Mutating a minibinder against a CopM metallochaperone

The target is a CopM family metallochaperone from Microvirga: MKFSHFALYAMIAIQPAVAWAQGTHSGHSTPAQTAQTPNASSTQGYRLANEAMHRNMDIAFSGDADVDFVRSMIPHHQGAIDMAKVALQHSKDEQIRKWATDVIREQEREIAEMQGWLRKKGVQ

The starting minibinder is: SELSEDERYERAAELAAGLIAEAENLLGSGAEKGELDEVEEKLEAVLDEELPEPQRKSVKEALEEVRARKAAM

Co-folded model of the target and the binder:
Amino acid sequence: MKFSHFALYAMIAIQPAVAWAQGTHSGHSTPAQTAQTPNASSTQGYRLANEAMHRNMDIAFSGDADVDFVRSMIPHHQGAIDMAKVALQHSKDEQIRKWATDVIREQEREIAEMQGWLRKKGVQ
Amino acid sequence: SELSEDERYERAAELAAGLIAEAENLLGSGAEKGELDEVEEKLEAVLDEELPEPQRKSVKEALEEVRARKAAM
């Protein structure tokens, strides 16, 4: 019953510029959106982190392979951290929480190192 | 005698990264107020260090989350 009603509701992509006409993989529009979708709040969190990561990784490449690597990897790491935060907000599984905590610690440290490398190169 | 600017930066960033992870773990658990008080104090202290600006932002975000959780207790 509840499942069926949520599924029907998710089909309203009219003005909601959302899933109904474009299928589930369309990233170009979110429903205009006071509309609810039948997604767990963790799913919404993971989708937002993924979308932000891909947007932020779409950099203009300089043609310097080292600079381009670092500039790309910083937003990639931020995306992983954002997903780990979602996991910690929703998971009670100790293994998942350990992995997520480790991701945050390690990748925050690496982002700081990468930014230091860019600063030292004068190319932030 | 003194750490280079880069070495101080990296040491502070490493401390901050650990504190952010600790805070996020506590925020996702049934942490006691005392645990939140301790991580809050450490997050506040690390803001006195020279941090990369994005990491300073991450520390401030974690601190705001901890404070909001405490206020809801």

Every structure and every change in binding described here is a computed prediction, not a measurement.

What happens if the starting binder takes E5Q/E24P/N25Q, all in its first helix? The variant comes out behind in the prediction, with no reliable placement on the target. Originally, Glu5 grazes the target's Arg119, Glu24 rests against its Lys85 and Ile104, and Asn25 hydrogen bonds to its Arg97. Proline disrupts helices and is a natural suspect, but the mutations arrive together, and the starting design remains the parent sequence.

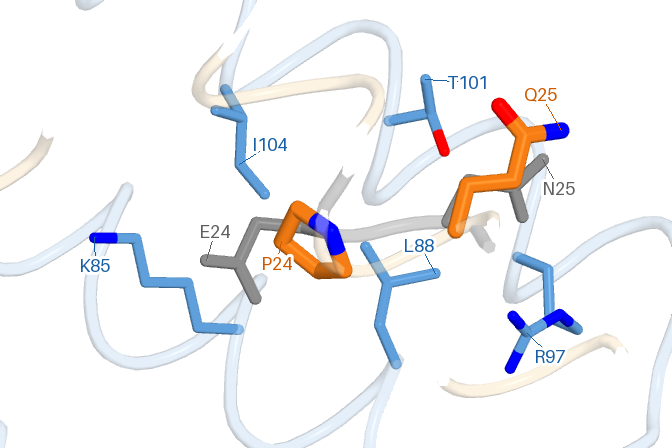
N25Q and E24P near the target's Lys85, Arg97 and Ile104, with old side chains in gray, new ones in orange and target residues in blue. Throughout, dashed lines are the polar contacts of just the one model drawn; the description keeps to bonds found in a majority of the models.

How about A17D/Q55N? This pair also falls behind, and its position on the target is uncertain. The binder's Ala17 nestles against the target's Arg105, Glu108 and Arg109, while Gln55, in the third helix, only brushes the target. Aspartate might seem to suit the arginines, but it may sit badly in a close fit that also includes a glutamate.

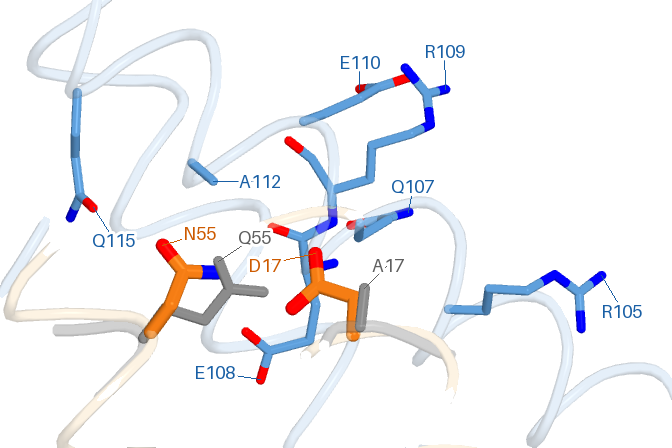
A17D and Q55N overlaid on the parent's pose, near the target's Arg105, Glu108 and Arg109.

What does I20S/N25V do? It comes out about level, so the parent sequence stays. Ser20 gives up isoleucine's contact with the target's Glu108, and Val25 trades hydrogen bonds to Arg97 for packing against the target's Thr101 and Ile104. The binder shifts: its Ala17 leaves Arg109, while its Glu10 pairs with Arg119 and its Gln55 hydrogen bonds to Gln115. Gains and losses apparently cancel.

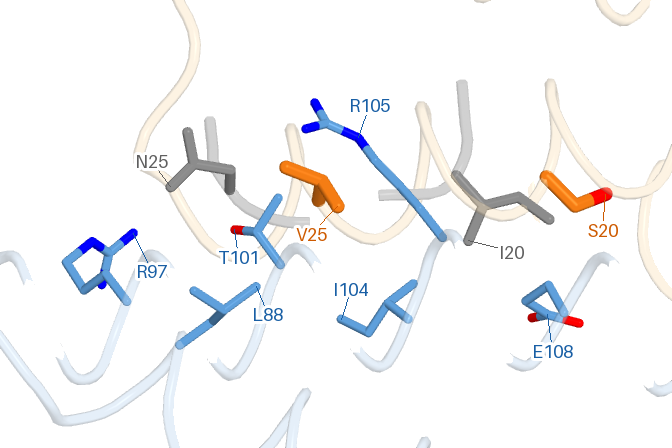
N25V and I20S near the target's Arg97, Thr101, Ile104 and Glu108.

Suppose the mutations are I20G/N25S/Q55G? The prediction puts this variant behind and settles on no clear binding arrangement. Gly20 has no side chain to lay against the target's Glu108, and glycine at both 20 and 55 may loosen the binder's helices. The part played by Ser25 cannot be separated out.

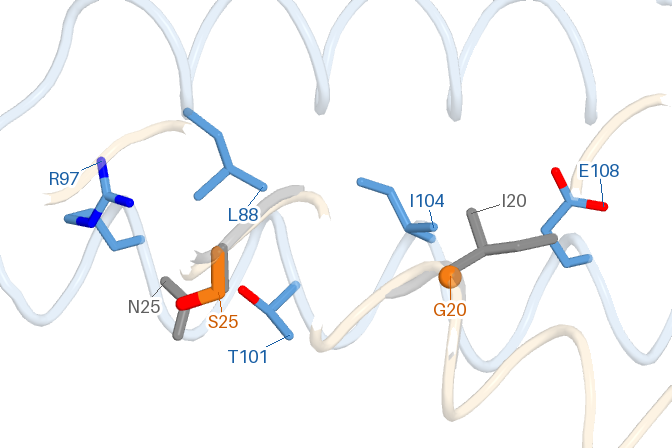
N25S and I20G overlaid on the parent's pose, near the target's Arg97, Ile104 and Glu108.

And A13I/A17D? It too comes out behind, without a dependable pose. The binder's Ala13 only skims the target's Ala112, and isoleucine adds bulk there. Both variants carrying Asp17 trail the parent, which suggests that alanine fits better against the target's Arg105, Glu108 and Arg109, though neither tests it alone.

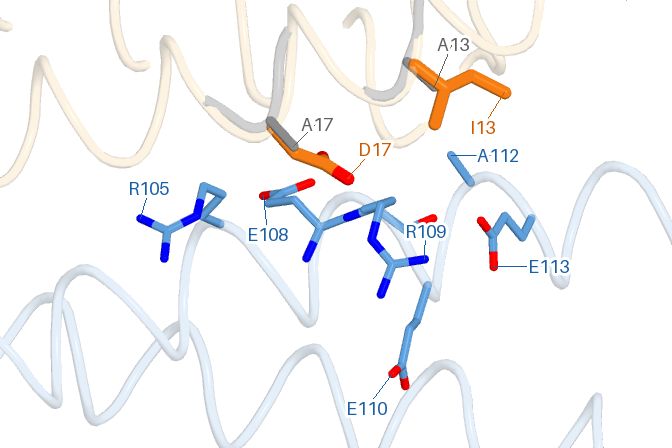
A17D and A13I overlaid on the parent's pose, near the target's Glu108, Arg109 and Ala112.

Where does Y9V/E14M/S58A land? Behind the parent, with no convincing complex predicted. The parent's Tyr9 lies against the target's Arg119, its Glu14 against Arg109, and its Ser58 hydrogen bonds to Glu108. The variant removes an aromatic ring, a complementary charge and a hydroxyl, any of which could matter.

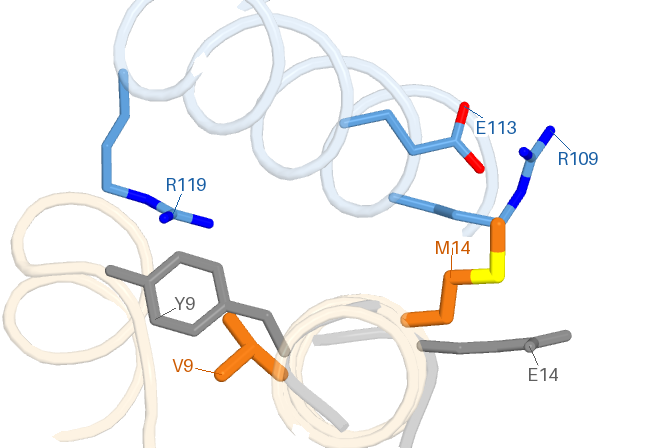
E14M and Y9V overlaid on the parent's pose, near the target's Arg109 and Arg119.

What about E24Y alone? It comes out ahead in the prediction and becomes the parent sequence. Glu24 touched the target's Lys85 and Ile104, whereas Tyr24 packs only against Lys85, so the contacts do not by themselves explain the gain. Perhaps the ring covers lysine's hydrocarbon stem better than glutamate does.

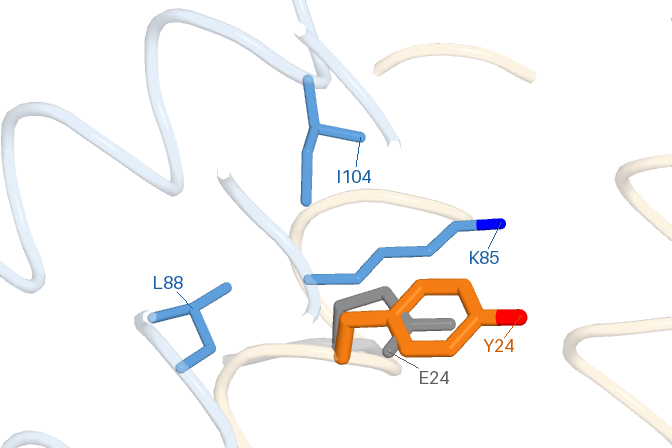
E24Y near the target's Lys85, Leu88 and Ile104.

How does I20V/Y24W compare? The prediction is essentially a tie, and Ile20 and Tyr24 stay. Val20 still meets the target's Glu108, Trp24 reaches both Lys85 and Ile104, and the binder's Glu61 gains a salt bridge to Lys85. These conservative mutations seem tolerated, but extra contacts bring no predicted advantage.

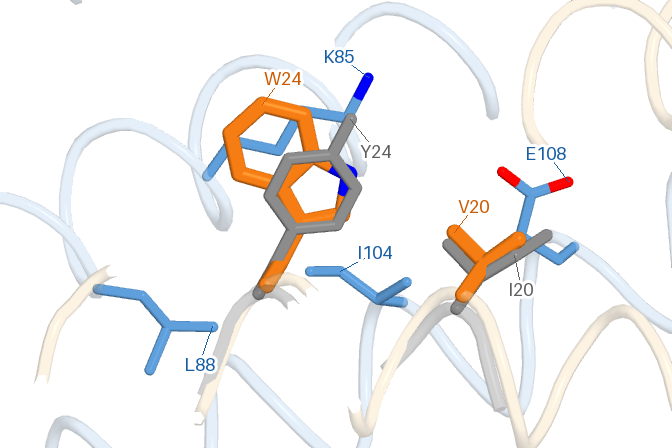
Y24W and I20V near the target's Lys85, Ile104 and Glu108.

What if the mutation is A21Y? The variant comes out far behind, and the binder no longer docks with any certainty. Its Ala21 tucks against the target's Thr101, Ile104 and Arg105. Since nothing else changes, tyrosine is responsible, most likely because a space that fits a methyl group cannot hold a ring.

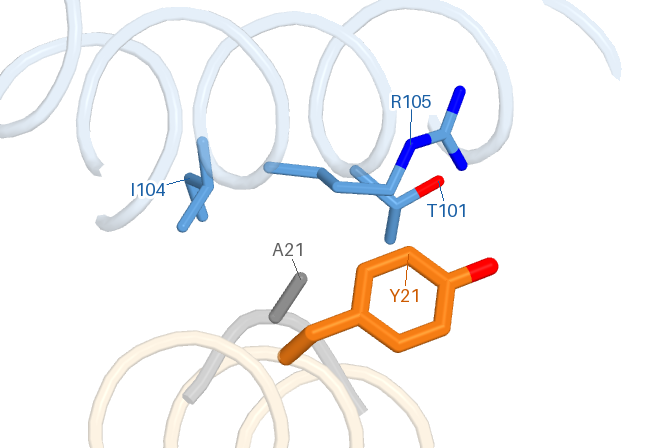
A21Y near the target's Thr101, Ile104 and Arg105.

How does Y24D/N25M fare? It trails by a wide margin, with no trustworthy pose. Asp24 removes the ring from the target's Lys85, and Met25 lacks the amide that bonded to its Arg97. Aspartate is short and a poor helix former, so charge complementarity with lysine may be insufficient compensation.

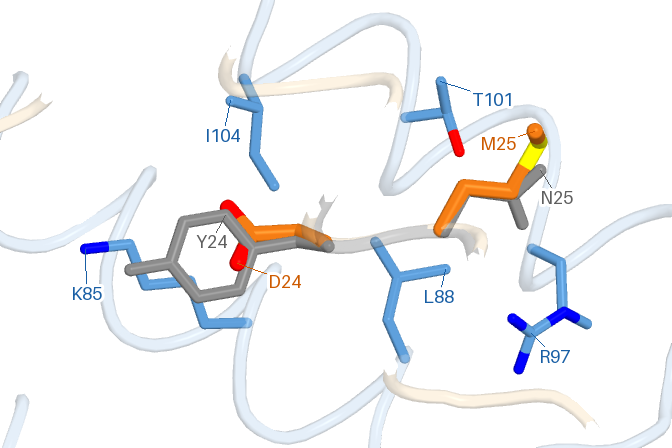
Y24D and N25M overlaid on the parent's pose, near the target's Lys85 and Arg97.

What comes of G28M/S58H? The prediction places it far behind. Met28 packs against the target's Leu88 and Gln89, and His58 hydrogen bonds to its Gln78 as well as Glu108. However, the backbone bond from Gly28 to the target's Arg97 disappears, as do the bonds from the binder's Asn25. The new contacts plausibly cannot repay the loss of that whole anchor.

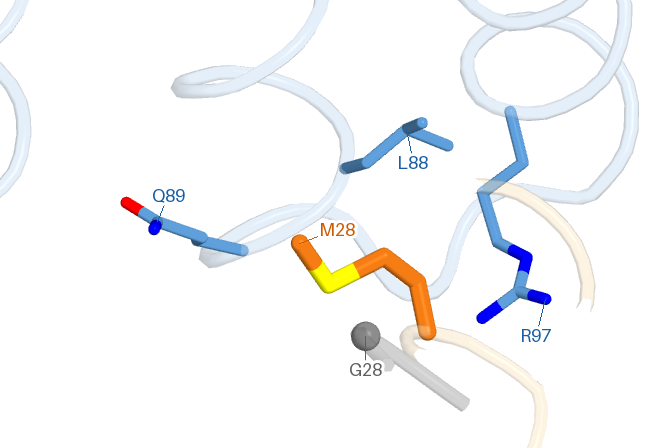
G28M near the target's Leu88, Gln89 and Arg97.

And D6R/A21Y? This variant is also far behind, its placement unresolved. Arg6 puts a positive charge where aspartate formed a salt bridge with the target's Lys120. That looks unfavorable, but A21Y causes a large predicted drop by itself, so little can be learned about position 6.

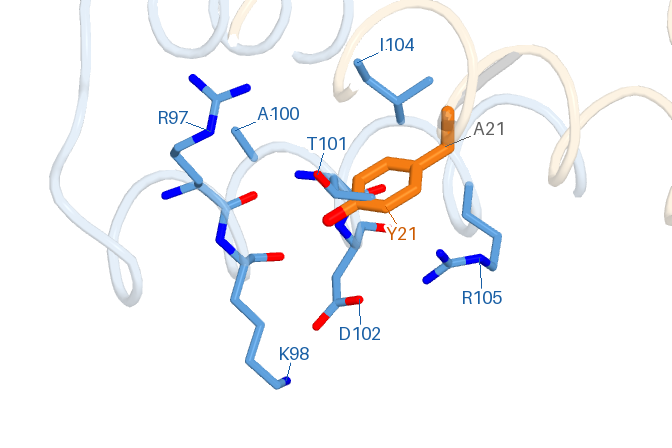
A21Y overlaid on the parent's pose, near the target's Thr101, Ile104 and Arg105.

What would Y9E/Y24V/N25R give? A result far behind the parent, with no credible docking. The binder loses the rings that lay against the target's Gly116 and Arg119 at one end and Lys85 at the other. Arg25 may also be repelled by the target's Arg97, leaving several possible causes.

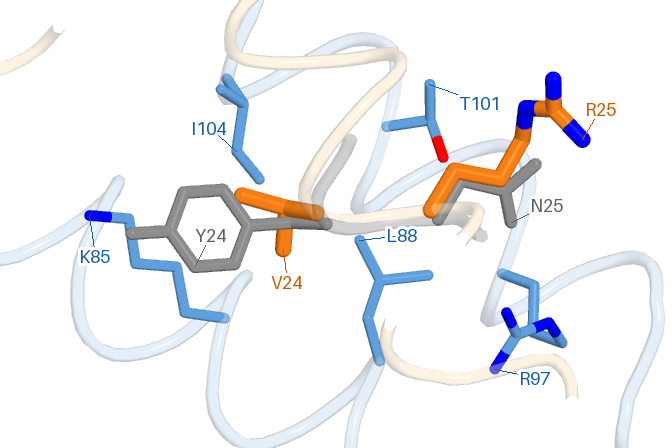
Y24V and N25R near the target's Lys85, Arg97 and Ile104.

What about A21Q/N25D? It lands far behind, again without a well-defined complex. Asp25 could in principle pair with the target's Arg97, but Gln21 must enter the niche beside its Thr101, Ile104 and Arg105. Crowding there would agree with the tyrosine result, although Asp25 may contribute.

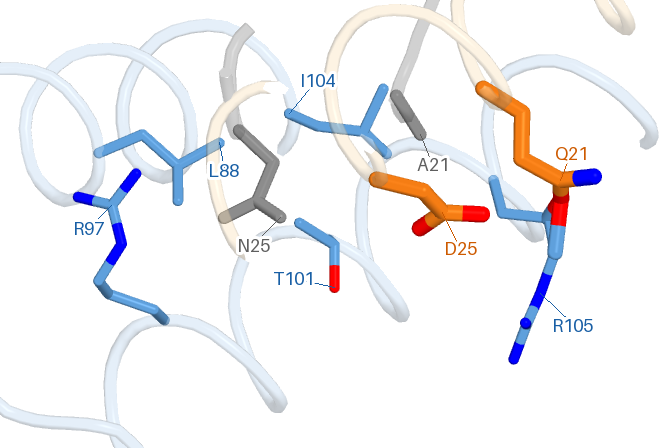
A21Q and N25D near the target's Arg97, Ile104 and Arg105.

Where does N25S/S58N stand? Ahead in the prediction, and both mutations join the parent sequence. Ser25 keeps only the backbone hydrogen bond to the target's Arg97. Asn58 retains serine's bond to the target's Glu108, packs against it, and also bonds to Gln78, as suits an amide that can both donate and accept. Elsewhere, the binder's Ile20 meets Ile104, its Pro52 meets Gln115, and its Glu50 pairs with Arg119. Asn58 is a plausible source of the gain, but is not tested alone.

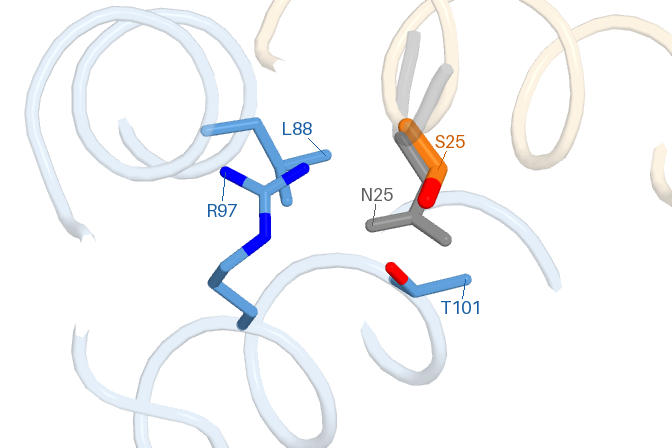
N25S near the target's Leu88, Arg97 and Thr101.

What follows from G28A/Q55R? The variant drops far behind, and its pose becomes doubtful. The binder's Gly28 offered its backbone to the target's Arg97, while Gln55 only grazed Glu108 and Ala112. Glycine can adopt backbone angles that other residues resist, which might explain why both variants replacing it suffer, though the bulk of Arg55 could also interfere.

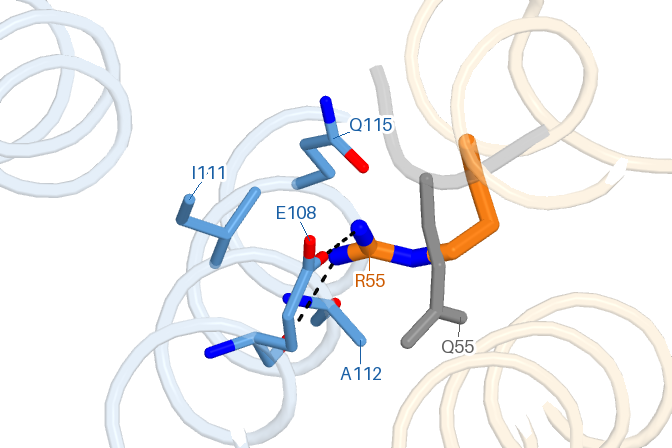
Q55R near the target's Glu108, Ala112 and Gln115.

How about D6W/E50Q? The prediction hardly moves, and neither mutation is kept. Trp6 exchanges a salt bridge to the target's Lys120 for packing on Gly116 and Lys120, while Gln50, in a binder loop, lets go of Arg119. The binder's Tyr9 gains a hydrogen bond to the backbone of the target's Ala112. Those salt bridges therefore seem replaceable.

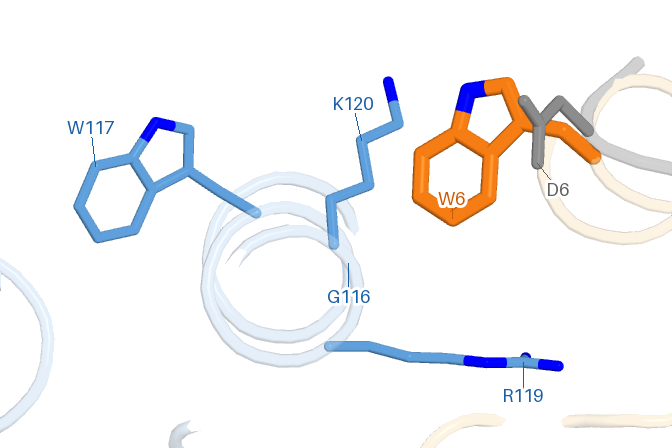
D6W near the target's Gly116, Arg119 and Lys120.

What does G18E/S25A/P52F bring? It comes out ahead and is the new parent sequence. Where Gly18 scarcely reached the target's Arg105, Glu18 packs against it and forms a salt bridge. Ala25 preserves the backbone bond to Arg97. In the loop, Phe52 extends proline's contact with the target's Ala112 and Gln115 to Gly116 and Arg119, and the binder's Glu5 replaces Glu50 as a partner for Arg119. Charge pairing, broader packing and better helix formers at 18 and 25 may all help.

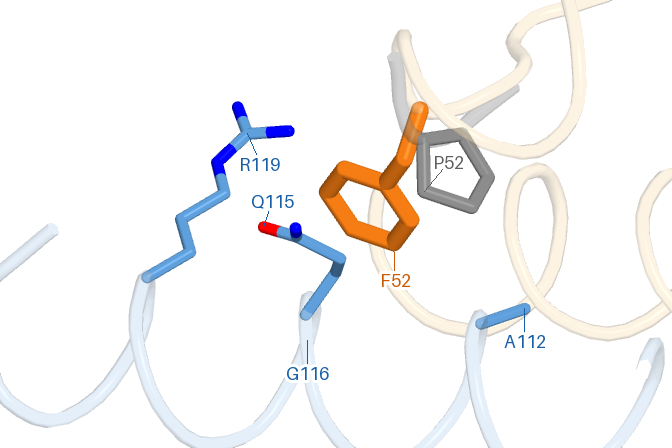
P52F near the target's Ala112, Gln115, Gly116 and Arg119.

And what of A25Y/F52L? This variant moves ahead in the prediction, and both mutations are kept. Tyr25 maintains the backbone bond to the target's Arg97 and adds packing against it, a familiar role for a ring beside arginine. Leu52 retains only the contact with Gln115, and the binder's Pro54 moves from the target's Gln115 to Ile74. Either the new ring or this resettling could account for the gain.

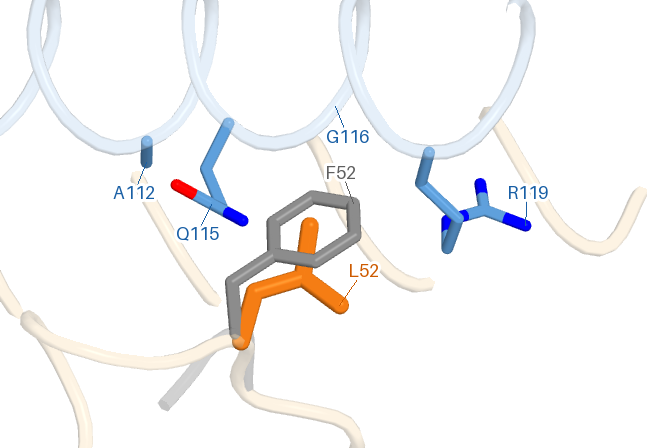
F52L near the target's Ala112, Gln115 and Arg119, with the old binder overlaid on the new pose.

That variant is the best overall, far ahead of the starting design in the prediction and with a confidently modelled interface. It carries G18E/E24Y/N25Y/P52L/S58N: SELSEDERYERAAELAAELIAEAYYLLGSGAEKGELDEVEEKLEAVLDEELLEPQRKNVKEALEEVRARKAAM

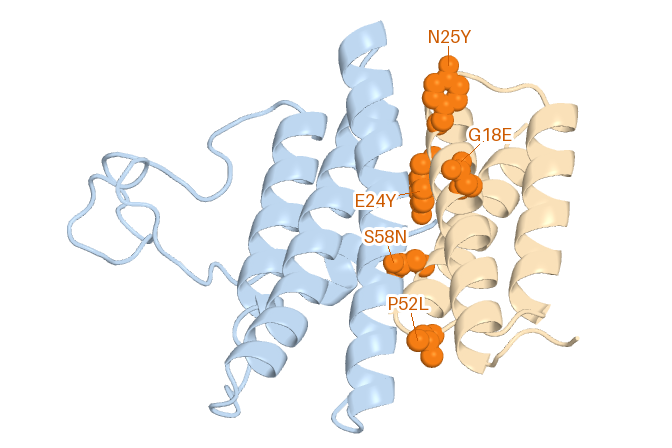
The final complex, with the target in pale blue, the binder in pale orange and side chains that differ from the start as orange spheres.

So what does this target want from a binder? The predictions favor a helix laid along the target's helical face from Arg97 to Lys120, with small residues where the approach is closest. The clearest case is the binder's Ala21 against the target's Ile104 and Arg105, with weaker evidence for Ala17 against Glu108 and Arg109. The binder's Ile20 supplies hydrophobic packing on Ile104 and Glu108. Nearby, the predictions favor aromatic rings at binder positions 24 and 25, covering the target's Lys85, Ile104 and Arg97, while the backbone at 25 and Gly28 hydrogen bonds to Arg97.

Around that core, the favored design has acids facing the target's basic residues: Glu18 at Arg105, and Glu5 and Asp6 at Arg119 and Lys120, where Tyr9 also packs on Arg119. The binder's Asn58 links the target's Gln78 and Glu108, while its Leu52 rests on Gln115 and its Pro54 on Ile74 and Ile111. The predictions argue most firmly against bulk at binder position 21 and, from combined mutations only, against aspartate at 17, replacing Gly28, and proline, aspartate or valine at 24.